# Antibody replacements against an AraC-type domain

The target is an AraC-type arabinose-binding/dimerisation domain-containing protein from Paenibacillaceae.

Target sequence: MQTYDLNNHLESAPKHIGALMGFERTKVLQLQLRAGAFVPEHDTDADVLIIVQKGTAVFDFSGKQVELTPQTLLHMPPLEKHSVRALDEDVEMVVIRIER

Starting antibody Fv, numbered sequentially along each chain: VH: EVQLQESGPSLVKPSQTLSLTCSVTGDSITNYLLSWIRKFPGNKLEYMGYISSRGRTSYHPSLKSRISITRDTSKNQYYLQLNSVTTEDTATYYCASLFGTVWGAGTTVTVSS VL: DIVLTQSPATLSVTPGDSVSLSCRASQSVEENLHWYQQKSHESPRLLIKYASTRESGIPSRFSGSGSGTDFTLSINSVETEDFGMYFCQQAYGKLYTFGGGTKLEIK

In silico complex, binder last:
Amino acid sequence: MQTYDLNNHLESAPKHIGALMGFERTKVLQLQLRAGAFVPEHDTDADVLIIVQKGTAVFDFSGKQVELTPQTLLHMPPLEKHSVRALDEDVEMVVIRIER
Amino acid sequence: EVQLQESGPSLVKPSQTLSLTCSVTGDSITNYLLSWIRKFPGNKLEYMGYISSRGRTSYHPSLKSRISITRDTSKNQYYLQLNSVTTEDTATYYCASLFGTVWGAGTTVTVSS
Amino acid sequence: DIVLTQSPATLSVTPGDSVSLSCRASQSVEENLHWYQQKSHESPRLLIKYASTRESGIPSRFSGSGSGTDFTLSINSVETEDFGMYFCQQAYGKLYTFGGGTKLEIK
Repeated sequence: MQTYDLNNHLESAPKHIGALMGFERTKVLQLQLRAGAFVPEHDTDADVLIIVQKGTAVFDFSGKQVELTPQTLLHMPPLEKHSVRALDEDVEMVVIRIER
Repeated sequence: EVQLQESGPSLVKPSQTLSLTCSVTGDSITNYLLSWIRKFPGNKLEYMGYISSRGRTSYHPSLKSRISITRDTSKNQYYLQLNSVTTEDTATYYCASLFGTVWGAGTTVTVSS
Repeated sequence: DIVLTQSPATLSVTPGDSVSLSCRASQSVEENLHWYQQKSHESPRLLIKYASTRESGIPSRFSGSGSGTDFTLSINSVETEDFGMYFCQQAYGKLYTFGGGTKLEIK
């Protein structure tokens, strides 16, 4: 078994997207946003699970907004277009991509 | 397809409370961050505040002492209350999603004796 | 508050002209700047999000550019349906604000 530290990288950049680990068809990433920062609309050809460690993220799905907190879990199916932003506080997320 | 529709009085007297309803159809309001925006005579837009998908509110600082945004998830509606209105609150009021992708038609409210 | 200053206040043009509308922010909003169109008796319509991304269904003659404090909305070959008001809006700060608008009118 192996553990991975969820370090904060926002002191040096307004956003951080970094690989943590992967196995088989699964890739695990960090996504971190300073307040006001965002990731433009995109999609991926994998199932995506998102868990928030700290802060609040707002996802936009073609006009539908979903707020994620440390008490929520988001699932996106393949090819669902989305953008995400932090509002008035920094947000730290773990993103798990699972290829079908 | 989500749709927003404002309703409420078109005339309010000074010092009274302005109360508006936004009725939402086609989806649950718990899937959106929903705002109130007003347009003054002279085409100036003012962002008034929002209620989040989880019920948290954020208000324009100049309105904070007299504004309230609430919702009723069972009716799929959210509301604006603006206390102690003056003629300067005369505007067209819109409900809209926070990111501006969906707007109501707007309702014109005149504050006058 | 983050103040957005739009210029010019009015643009008078002939259909087929290409135009640029300016929005300047009082402090950096990075790319969190959005453009709306509002025609008479209609609700605002989102055109450009995040400075340069066209909203779905918006004609390619609309484009946006800029970051930080200086932003431009461009309309290549203005069409008759393009006349109306144009607003920029920032969503960077805790308080979202709009610019004063630019009226695009027929010459």

All structures and outcomes here are computed predictions that have not been tested experimentally.

## Light-chain Asn32Gly/Ala91Leu

Asn32 hydrogen-bonds to the backbone of target Gly36, and Ala91 grazes target Arg85. What happens when the first shrinks to glycine and the second grows to leucine?

Predicted affinity increases greatly, and this candidate becomes the reference, the design that subsequent replacements build on and are compared with. Gly32 brushes target Phe38, Leu91's backbone hydrogen-bonds to Arg85, and heavy-chain Tyr50 gains a hydrogen bond to target Asp88. Redistributing bulk may let the loops settle more comfortably.

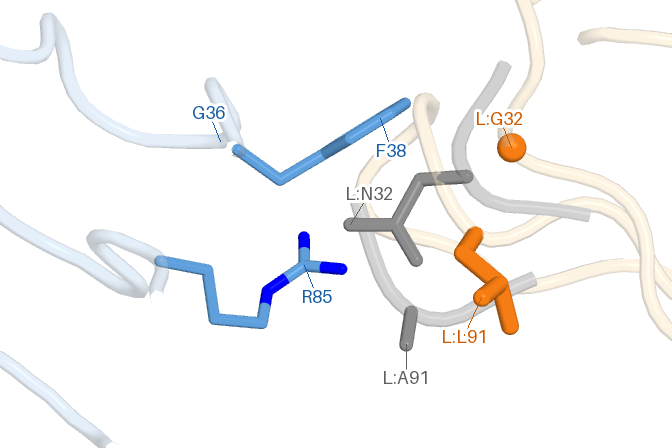
Light-chain Asn32Gly/Ala91Leu near target Gly36, Phe38 and Arg85, with old side chains gray, new ones orange and target residues blue. These views use one predicted model apiece and draw its polar contacts as dashes; the description keeps to bonds found in a majority of the models.

## Heavy-chain Ser53Pro and light-chain Tyr92Glu/Lys94Arg

Ser53 hydrogen-bonds to target Glu67, Tyr92 lies against target Phe38, and Lys94 has no lasting partner. How do proline, glutamate and arginine compare?

The calculation favors them, making this the new reference. Pro53 rests against target Gln65 and Glu67, Glu92 stays on Phe38, and Arg94 forms a salt bridge with target Asp88. Light-chain Gly93 and Tyr50 gain hydrogen bonds to target Gly36 and Ser83, respectively. Arginine's reach and proline's rigidity could both contribute.

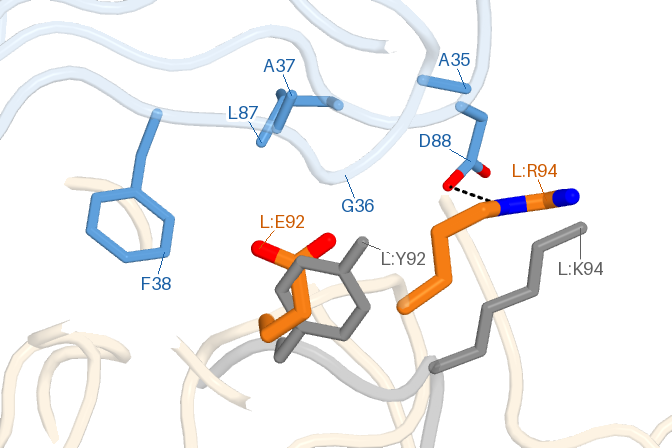
Light-chain Tyr92Glu/Lys94Arg near target Gly36, Phe38 and Asp88.

## Heavy-chain Leu33Ala and light-chain Glu31Thr

Leu33 nestles against target Val58, Gln65 and Leu87, while Glu31 skims target Phe38 and Pro40. What follows from shortening them to alanine and threonine?

The candidate is predicted to bind more weakly and is dropped. Ala33 keeps only Gln65, Thr31 remains peripheral, and light-chain Arg94 loses its salt bridge to target Asp88. Reduced hydrophobic contact is a plausible cause.

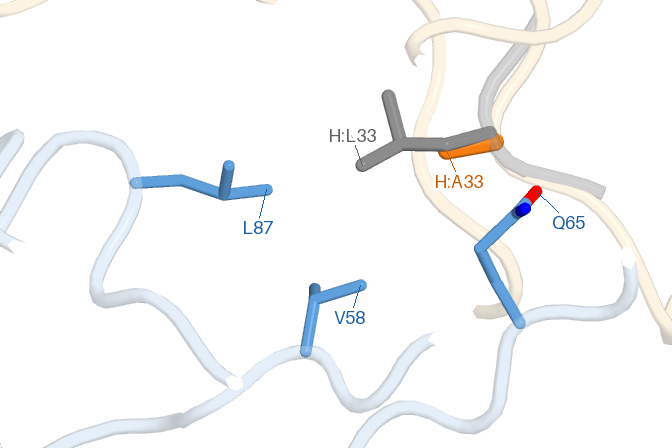
Heavy-chain Leu33Ala beside target Val58, Gln65 and Leu87.

## Heavy-chain Leu33Val and light-chain Glu92Phe

What if that same leucine becomes valine, while Glu92, against target Phe38, becomes phenylalanine?

Predicted affinity is essentially unchanged, so the reference stays. Unlike alanine, Val33 still reaches target Val58 and Leu87, suggesting that a branched hydrophobic side chain suffices. Phe92 keeps the Phe38 contact, with no evident advantage from its ring.

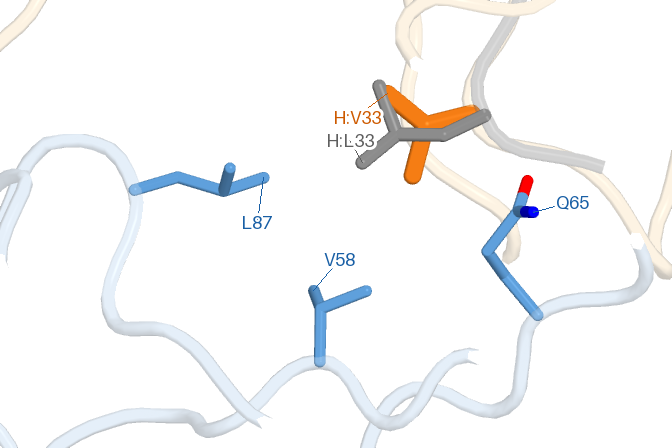
Heavy-chain Leu33Val beside target Val58, Gln65 and Leu87.

## Heavy-chain Pro53Tyr/Thr101His and light-chain Val29Lys

Pro53 meets target Gln65 and Glu67, Thr101 meets target Gly63, and Val29 just reaches target Phe38. How do the larger tyrosine, histidine and lysine fare?

The predicted effect is negative, and the reference stands. His101 retains Gly63, but Tyr53 only grazes Glu67 and Lys29 finds no stable partner. Losing proline's compact fit may outweigh a new salt bridge from heavy-chain Arg54 to Glu67.

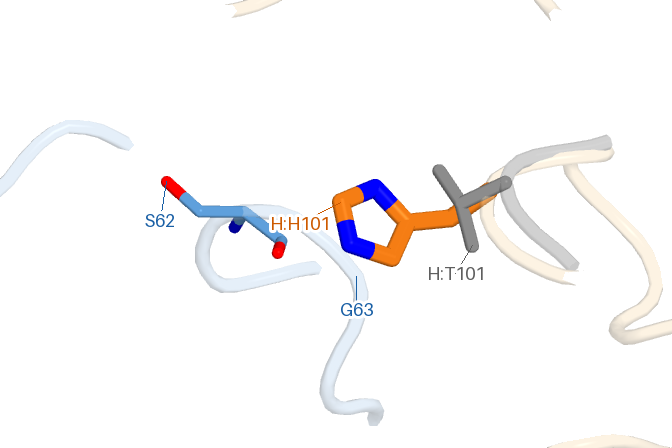
Heavy-chain Thr101His near target Ser62 and Gly63.

## Heavy-chain Ser58Gly and light-chain Glu31Gln

Ser58 hydrogen-bonds to target Asp88, and Glu31 lightly touches target Phe38 and Pro40. What comes of switching to glycine and uncharged glutamine?

This candidate is predicted to bind more tightly and becomes the reference. Gly58 gives up the hydrogen bond, but Gln31 settles onto Pro40, heavy-chain Tyr50 onto Asp88, and light-chain Tyr96 onto target Arg85. The closer fit may repay the lost bond, and a neutral amide may suit nonpolar Pro40 better than a carboxylate.

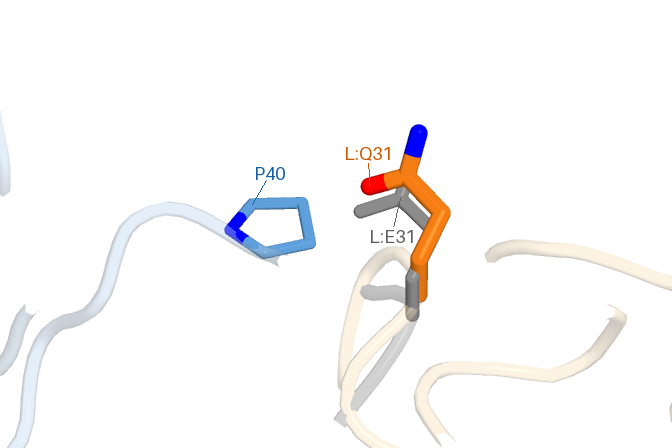
Light-chain Glu31Gln beside target Pro40.

## Heavy-chain Asn31Phe/Thr101Tyr and light-chain Lys49His

Asn31 bonds backbone to backbone with target Gln65, Thr101 touches target Gly63, and framework Lys49 forms a salt bridge with target Glu41. What does putting a ring at each position do?

Predicted affinity decreases, so the replacements are discarded. Phe31 adds contact with target Lys64 and Tyr101 hydrogen-bonds to target Asp60. However, His49 scarcely reaches Glu41, and light-chain Tyr96 loses its hold on target Arg85. Histidine, shorter and mostly neutral, probably substitutes poorly for lysine.

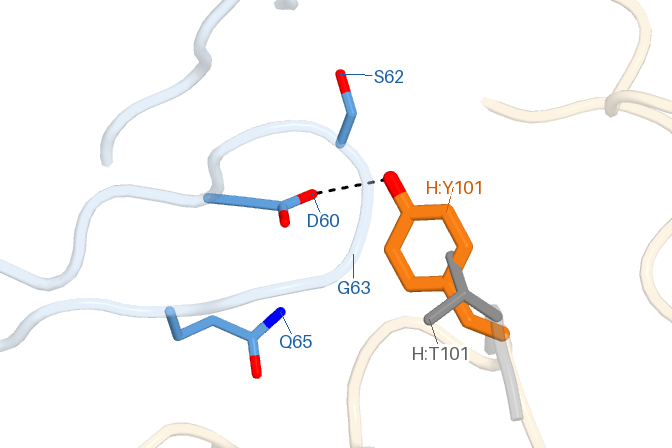
Heavy-chain Thr101Tyr near target Asp60, Ser62 and Gly63.

## Heavy-chain Tyr32Ile/Ser52Asp/Phe99Ile

Tyr32 lies along target Lys64, Ser52 hydrogen-bonds to target Glu67, and Phe99 contacts target Asp60, Gln65 and Arg85. What if both aromatics become isoleucine and the serine becomes aspartate?

The calculation strongly disfavors this candidate, leaving the reference in place. The antibody cannot be positioned reliably, so contacts offer no explanation. Repulsion between Asp52 and Glu67 and loss of aromatic surface are both possibilities.

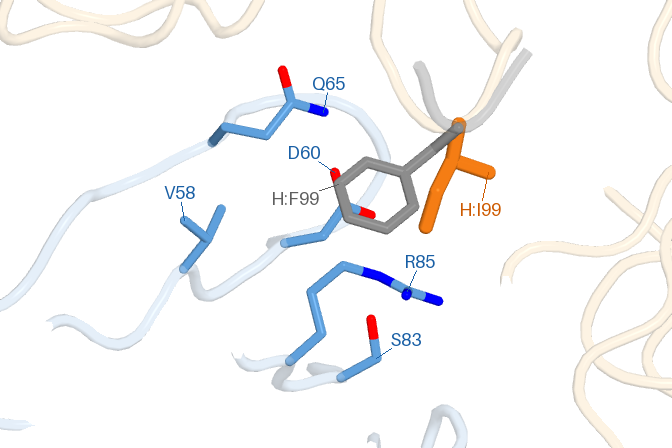
Heavy-chain Phe99Ile with target Asp60, Gln65 and Arg85.

## Light-chain Thr53Asp/Gly93Leu

Thr53 brushes target Glu41, while Gly93's backbone hydrogen-bonds to target Gly36 and Arg85. How does the interface respond to aspartate and leucine?

Predicted affinity decreases sharply, and neither is kept. Both new residues lack steady target contact. Leucine may prevent a backbone shape available to glycine, and Glu41 may repel the aspartate.

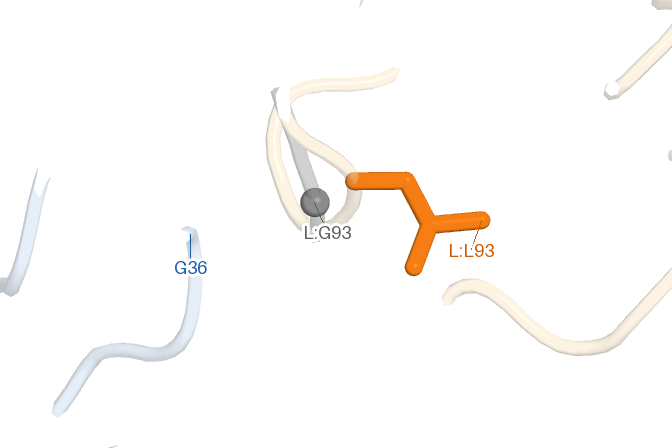
Light-chain Gly93Leu with target Gly36.

## Heavy-chain Tyr50Lys and light-chain Gln31Leu/Lys49Tyr

Tyr50 rests on target Leu87 and hydrogen-bonds to target Asp88, Gln31 meets target Pro40, and Lys49 pairs with target Glu41. What do lysine, leucine and tyrosine bring?

Together they are computed to be highly unfavorable, and the reference remains. Lys50 forms a salt bridge with Asp88 and Leu31 keeps Pro40, but Tyr49 offers Glu41 only a hydrogen bond. That lost charge pairing may matter, as may the loss of light-chain Gly93's bond to target Arg85.

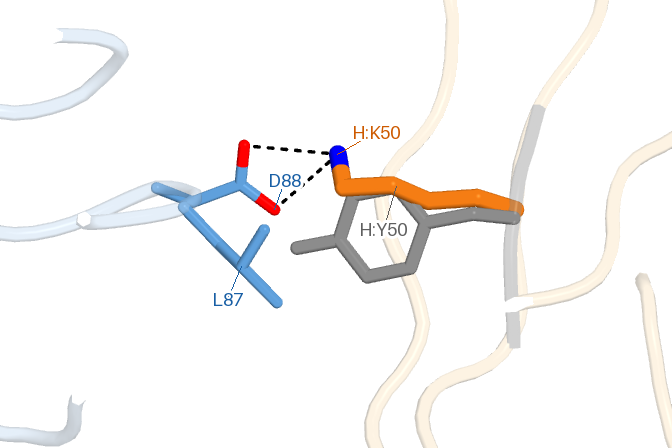
Heavy-chain Tyr50Lys beside target Leu87 and Asp88.

## Heavy-chain Tyr50Thr and light-chain Tyr50His

Heavy-chain Tyr50 covers target Leu87 and Asp88. Light-chain Tyr50 spans target Phe38, Pro40 and Glu41 and hydrogen-bonds to target Ser83. What happens with threonine and histidine instead?

The candidate is predicted to bind much more weakly and is set aside. Thr50 loses touch with the target, while His50 gives up Ser83. The smaller side chains probably leave gaps, which a new salt bridge from light-chain Glu92 to target Lys15 does not offset.

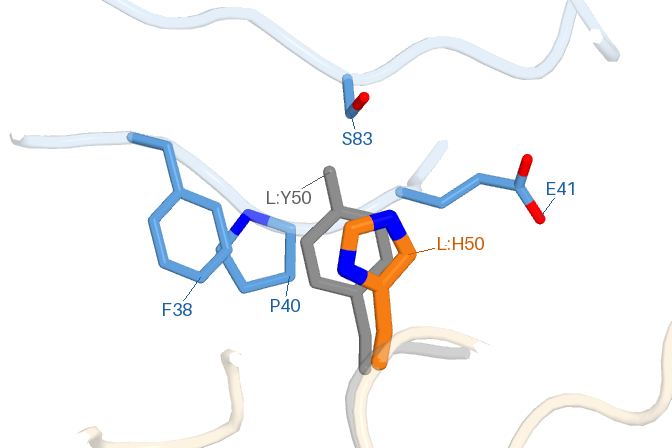
Light-chain Tyr50His near target Phe38, Pro40, Glu41 and Ser83.

## Heavy-chain Tyr50Asp and light-chain Tyr50Gln

Suppose the same tyrosines, bonded to target Asp88 and Ser83, become aspartate and glutamine. What is the result?

The predicted effect is strongly negative, so the reference holds. Asp50 makes no lasting contact, perhaps repelled by Asp88. Gln50 hydrogen-bonds to the backbone of target Glu41 but misses Ser83, suggesting that polarity alone cannot reproduce tyrosine's fit.

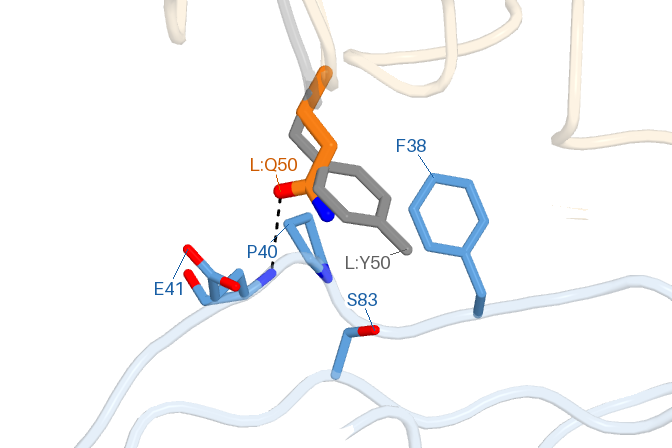
Light-chain Tyr50Gln near target Phe38, Pro40, Glu41 and Ser83.

## Heavy-chain Asp27Glu and light-chain Tyr96His

Asp27 forms a salt bridge with target Lys64, and Tyr96 both leans on and hydrogen-bonds to target Arg85. How do a longer acid and a smaller ring perform?

They are disfavored by the calculation and not carried forward. Glu27 preserves the salt bridge, whereas His96 hardly reaches Arg85, making the lost tyrosine the likelier cause.

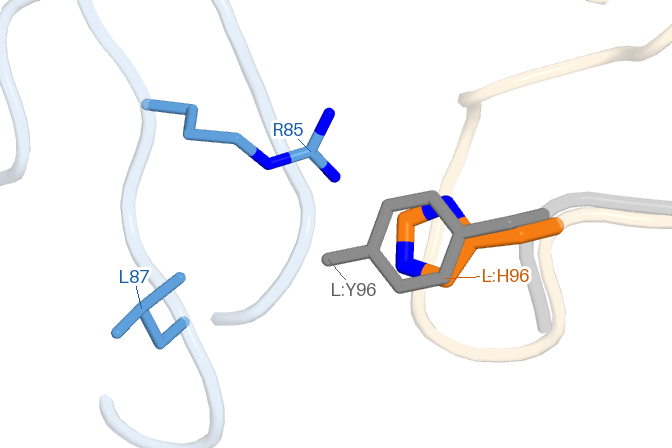
Light-chain Tyr96His near target Arg85 and Leu87.

## Heavy-chain Tyr50Ser and light-chain Arg94Leu

Tyr50 contacts target Leu87 and Asp88, while Arg94 touches target Ala35 and pairs with Asp88. Where do serine and leucine leave the design?

Predicted affinity stays about level, and the reference is retained. Ser50 disengages, but Leu94 lies against target Gly36, Leu87 and Asp88, and heavy-chain Arg56 takes over the salt bridge. This tyrosine thus seems dispensable when other residues cover its patch.

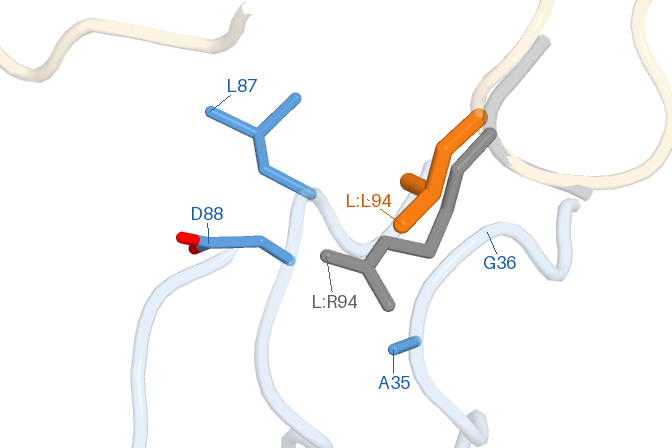
Light-chain Arg94Leu near target Ala35, Gly36, Leu87 and Asp88.

## Heavy-chain Thr30Tyr/Asn31Gln and light-chain Glu92Asn

Thr30 skims target Gln65, Asn31 bonds to that residue's backbone, and Glu92 sits against target Phe38. What changes with tyrosine, glutamine and asparagine?

The combination is computed to be unfavorable and is dropped. Those contacts persist and Gln31 adds target Lys64, so local contacts do not explain the result. The cause may be indirect: heavy-chain Leu33, Tyr50 and Pro53 lose close packing with target Leu87, Asp88 and Gln65, respectively.

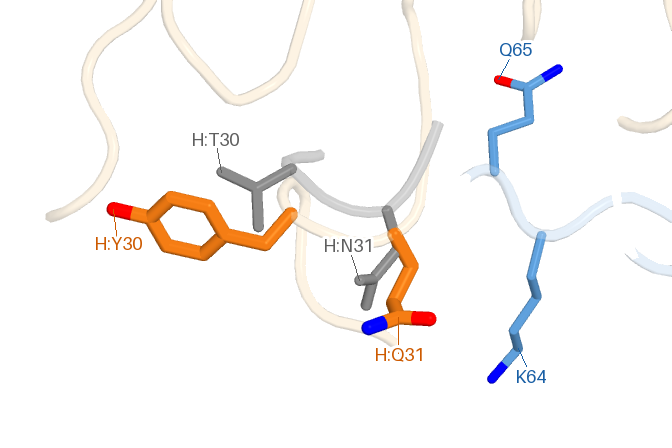
Heavy-chain Thr30Tyr/Asn31Gln beside target Lys64 and Gln65.

## Heavy-chain Gly58His and light-chain Leu91Trp/Glu92Val

Gly58 grazes target Asp88, Leu91's backbone bonds to target Arg85, and Glu92 touches target Phe38. What is the effect of histidine, tryptophan and valine?

A large decrease in predicted affinity leaves the reference unchanged. His58 and Val92 keep similar contacts and Trp91 adds packing against Arg85, but light-chain Gly93 loses its hydrogen bonds to target Gly36 and Arg85. A bulky ring beside a branched valine may distort this loop.

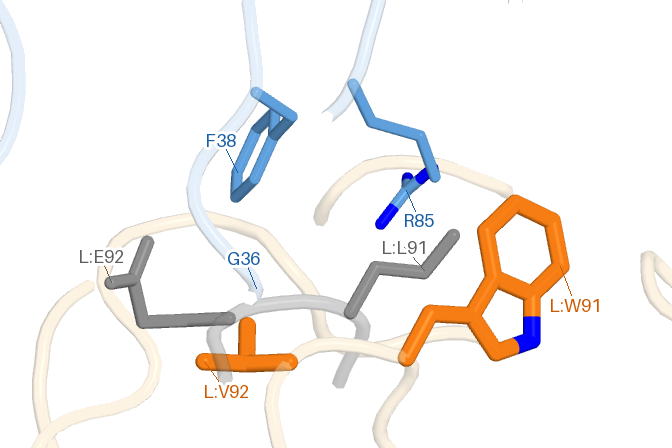
Light-chain Leu91Trp/Glu92Val near target Gly36, Phe38 and Arg85.

## Light-chain Glu92Ser/Gly93Val

With Glu92 against target Phe38 and Gly93 bonded to target Gly36 and Arg85, how do serine and valine compare?

Weaker binding is predicted, and the reference stays. Ser92 retains Phe38, but Val93 merely brushes Gly36, and light-chain Tyr96 lets go of Arg85. As with leucine earlier, a side chain at position 93 appears to disrupt the backbone bonds.

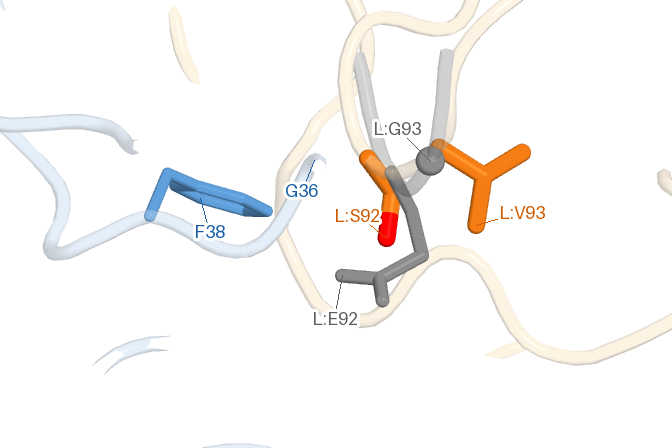
Light-chain Glu92Ser/Gly93Val beside target Gly36 and Phe38.

## Heavy-chain Leu33Phe/Tyr50Phe and light-chain Tyr50Arg

Leu33 touches target Gln65 and Leu87, heavy-chain Tyr50 bonds to target Asp88, and light-chain Tyr50 spans target Phe38, Pro40, Glu41 and Ser83. What do two phenylalanines and an arginine do?

The calculation heavily disfavors them, and they are not kept. Arg50 retains only Phe38, and Phe50 stays in contact without the hydrogen bond. Phe33 reaches more residues, but its bulk may displace its loop: heavy-chain Asp27 and Tyr32 lose target Lys64, and Asn31 of that loop loses its bond to Gln65.

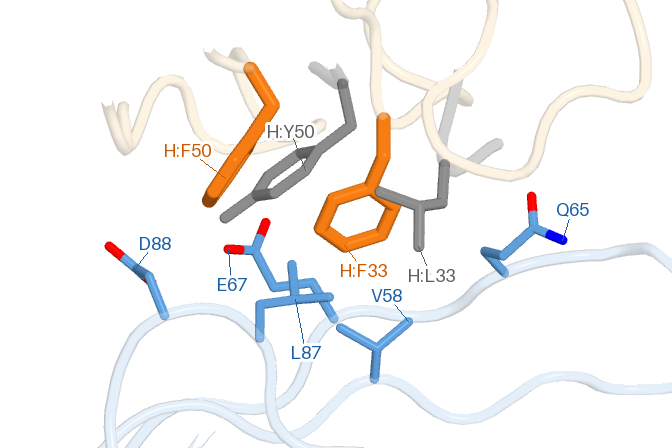
Heavy-chain Leu33Phe/Tyr50Phe near target Val58, Gln65, Glu67, Leu87 and Asp88.

## The overall best design

The last reference carries heavy-chain Ser53Pro/Ser58Gly and light-chain Glu31Gln/Asn32Gly/Ala91Leu/Tyr92Glu/Lys94Arg. It is predicted to bind far more tightly than the starting antibody, with a confidently modelled interface.

Final sequence: VH: EVQLQESGPSLVKPSQTLSLTCSVTGDSITNYLLSWIRKFPGNKLEYMGYISPRGRTGYHPSLKSRISITRDTSKNQYYLQLNSVTTEDTATYYCASLFGTVWGAGTTVTVSS VL: DIVLTQSPATLSVTPGDSVSLSCRASQSVEQGLHWYQQKSHESPRLLIKYASTRESGIPSRFSGSGSGTDFTLSINSVETEDFGMYFCQQLEGRLYTFGGGTKLEIK

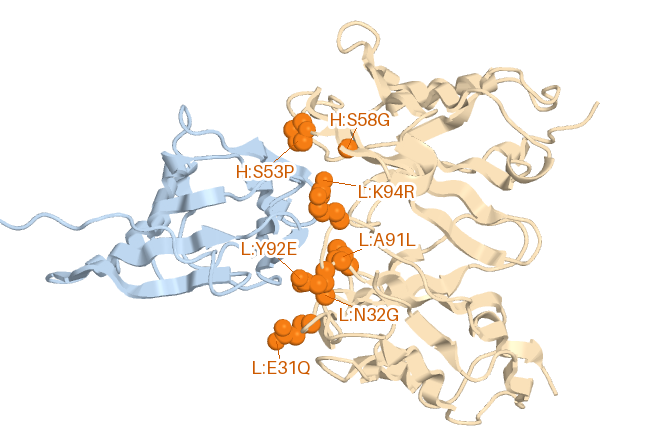
The final complex, with the target pale blue, the antibody pale orange and side chains that differ from the start as orange spheres.

## What this target wants from a binder

Because replacements always came in groups, preferences at single positions are inferences.

On the light chain, the predictions favor Gly93 for backbone bonds to target Gly36 and Arg85, Tyr96 against Arg85, and Tyr50 reaching from target Phe38 to Ser83. They also favor Gly32 paired with Leu91, neutral Gln31 beside target Pro40, and positive Lys49 and Arg94 facing target Glu41 and Asp88. Position 92 keeps its contact with varied side chains.

On the heavy chain, the predictions favor leucine or valine at 33, compact Pro53 and Gly58, and Tyr50 over target Leu87 and Asp88 unless other residues cover them. The best design also keeps acidic Asp27 and aromatic Tyr32 at target Lys64, Ser52, Arg54 and Arg56 around target Glu67, and Phe99 against target Asp60, Gln65 and Arg85.

The predictions argue against a side chain at light-chain 93, replacing both Tyr50 residues together, placing acids beside target acids, and adding bulk that gains contact at the expense of neighbouring hydrogen bonds.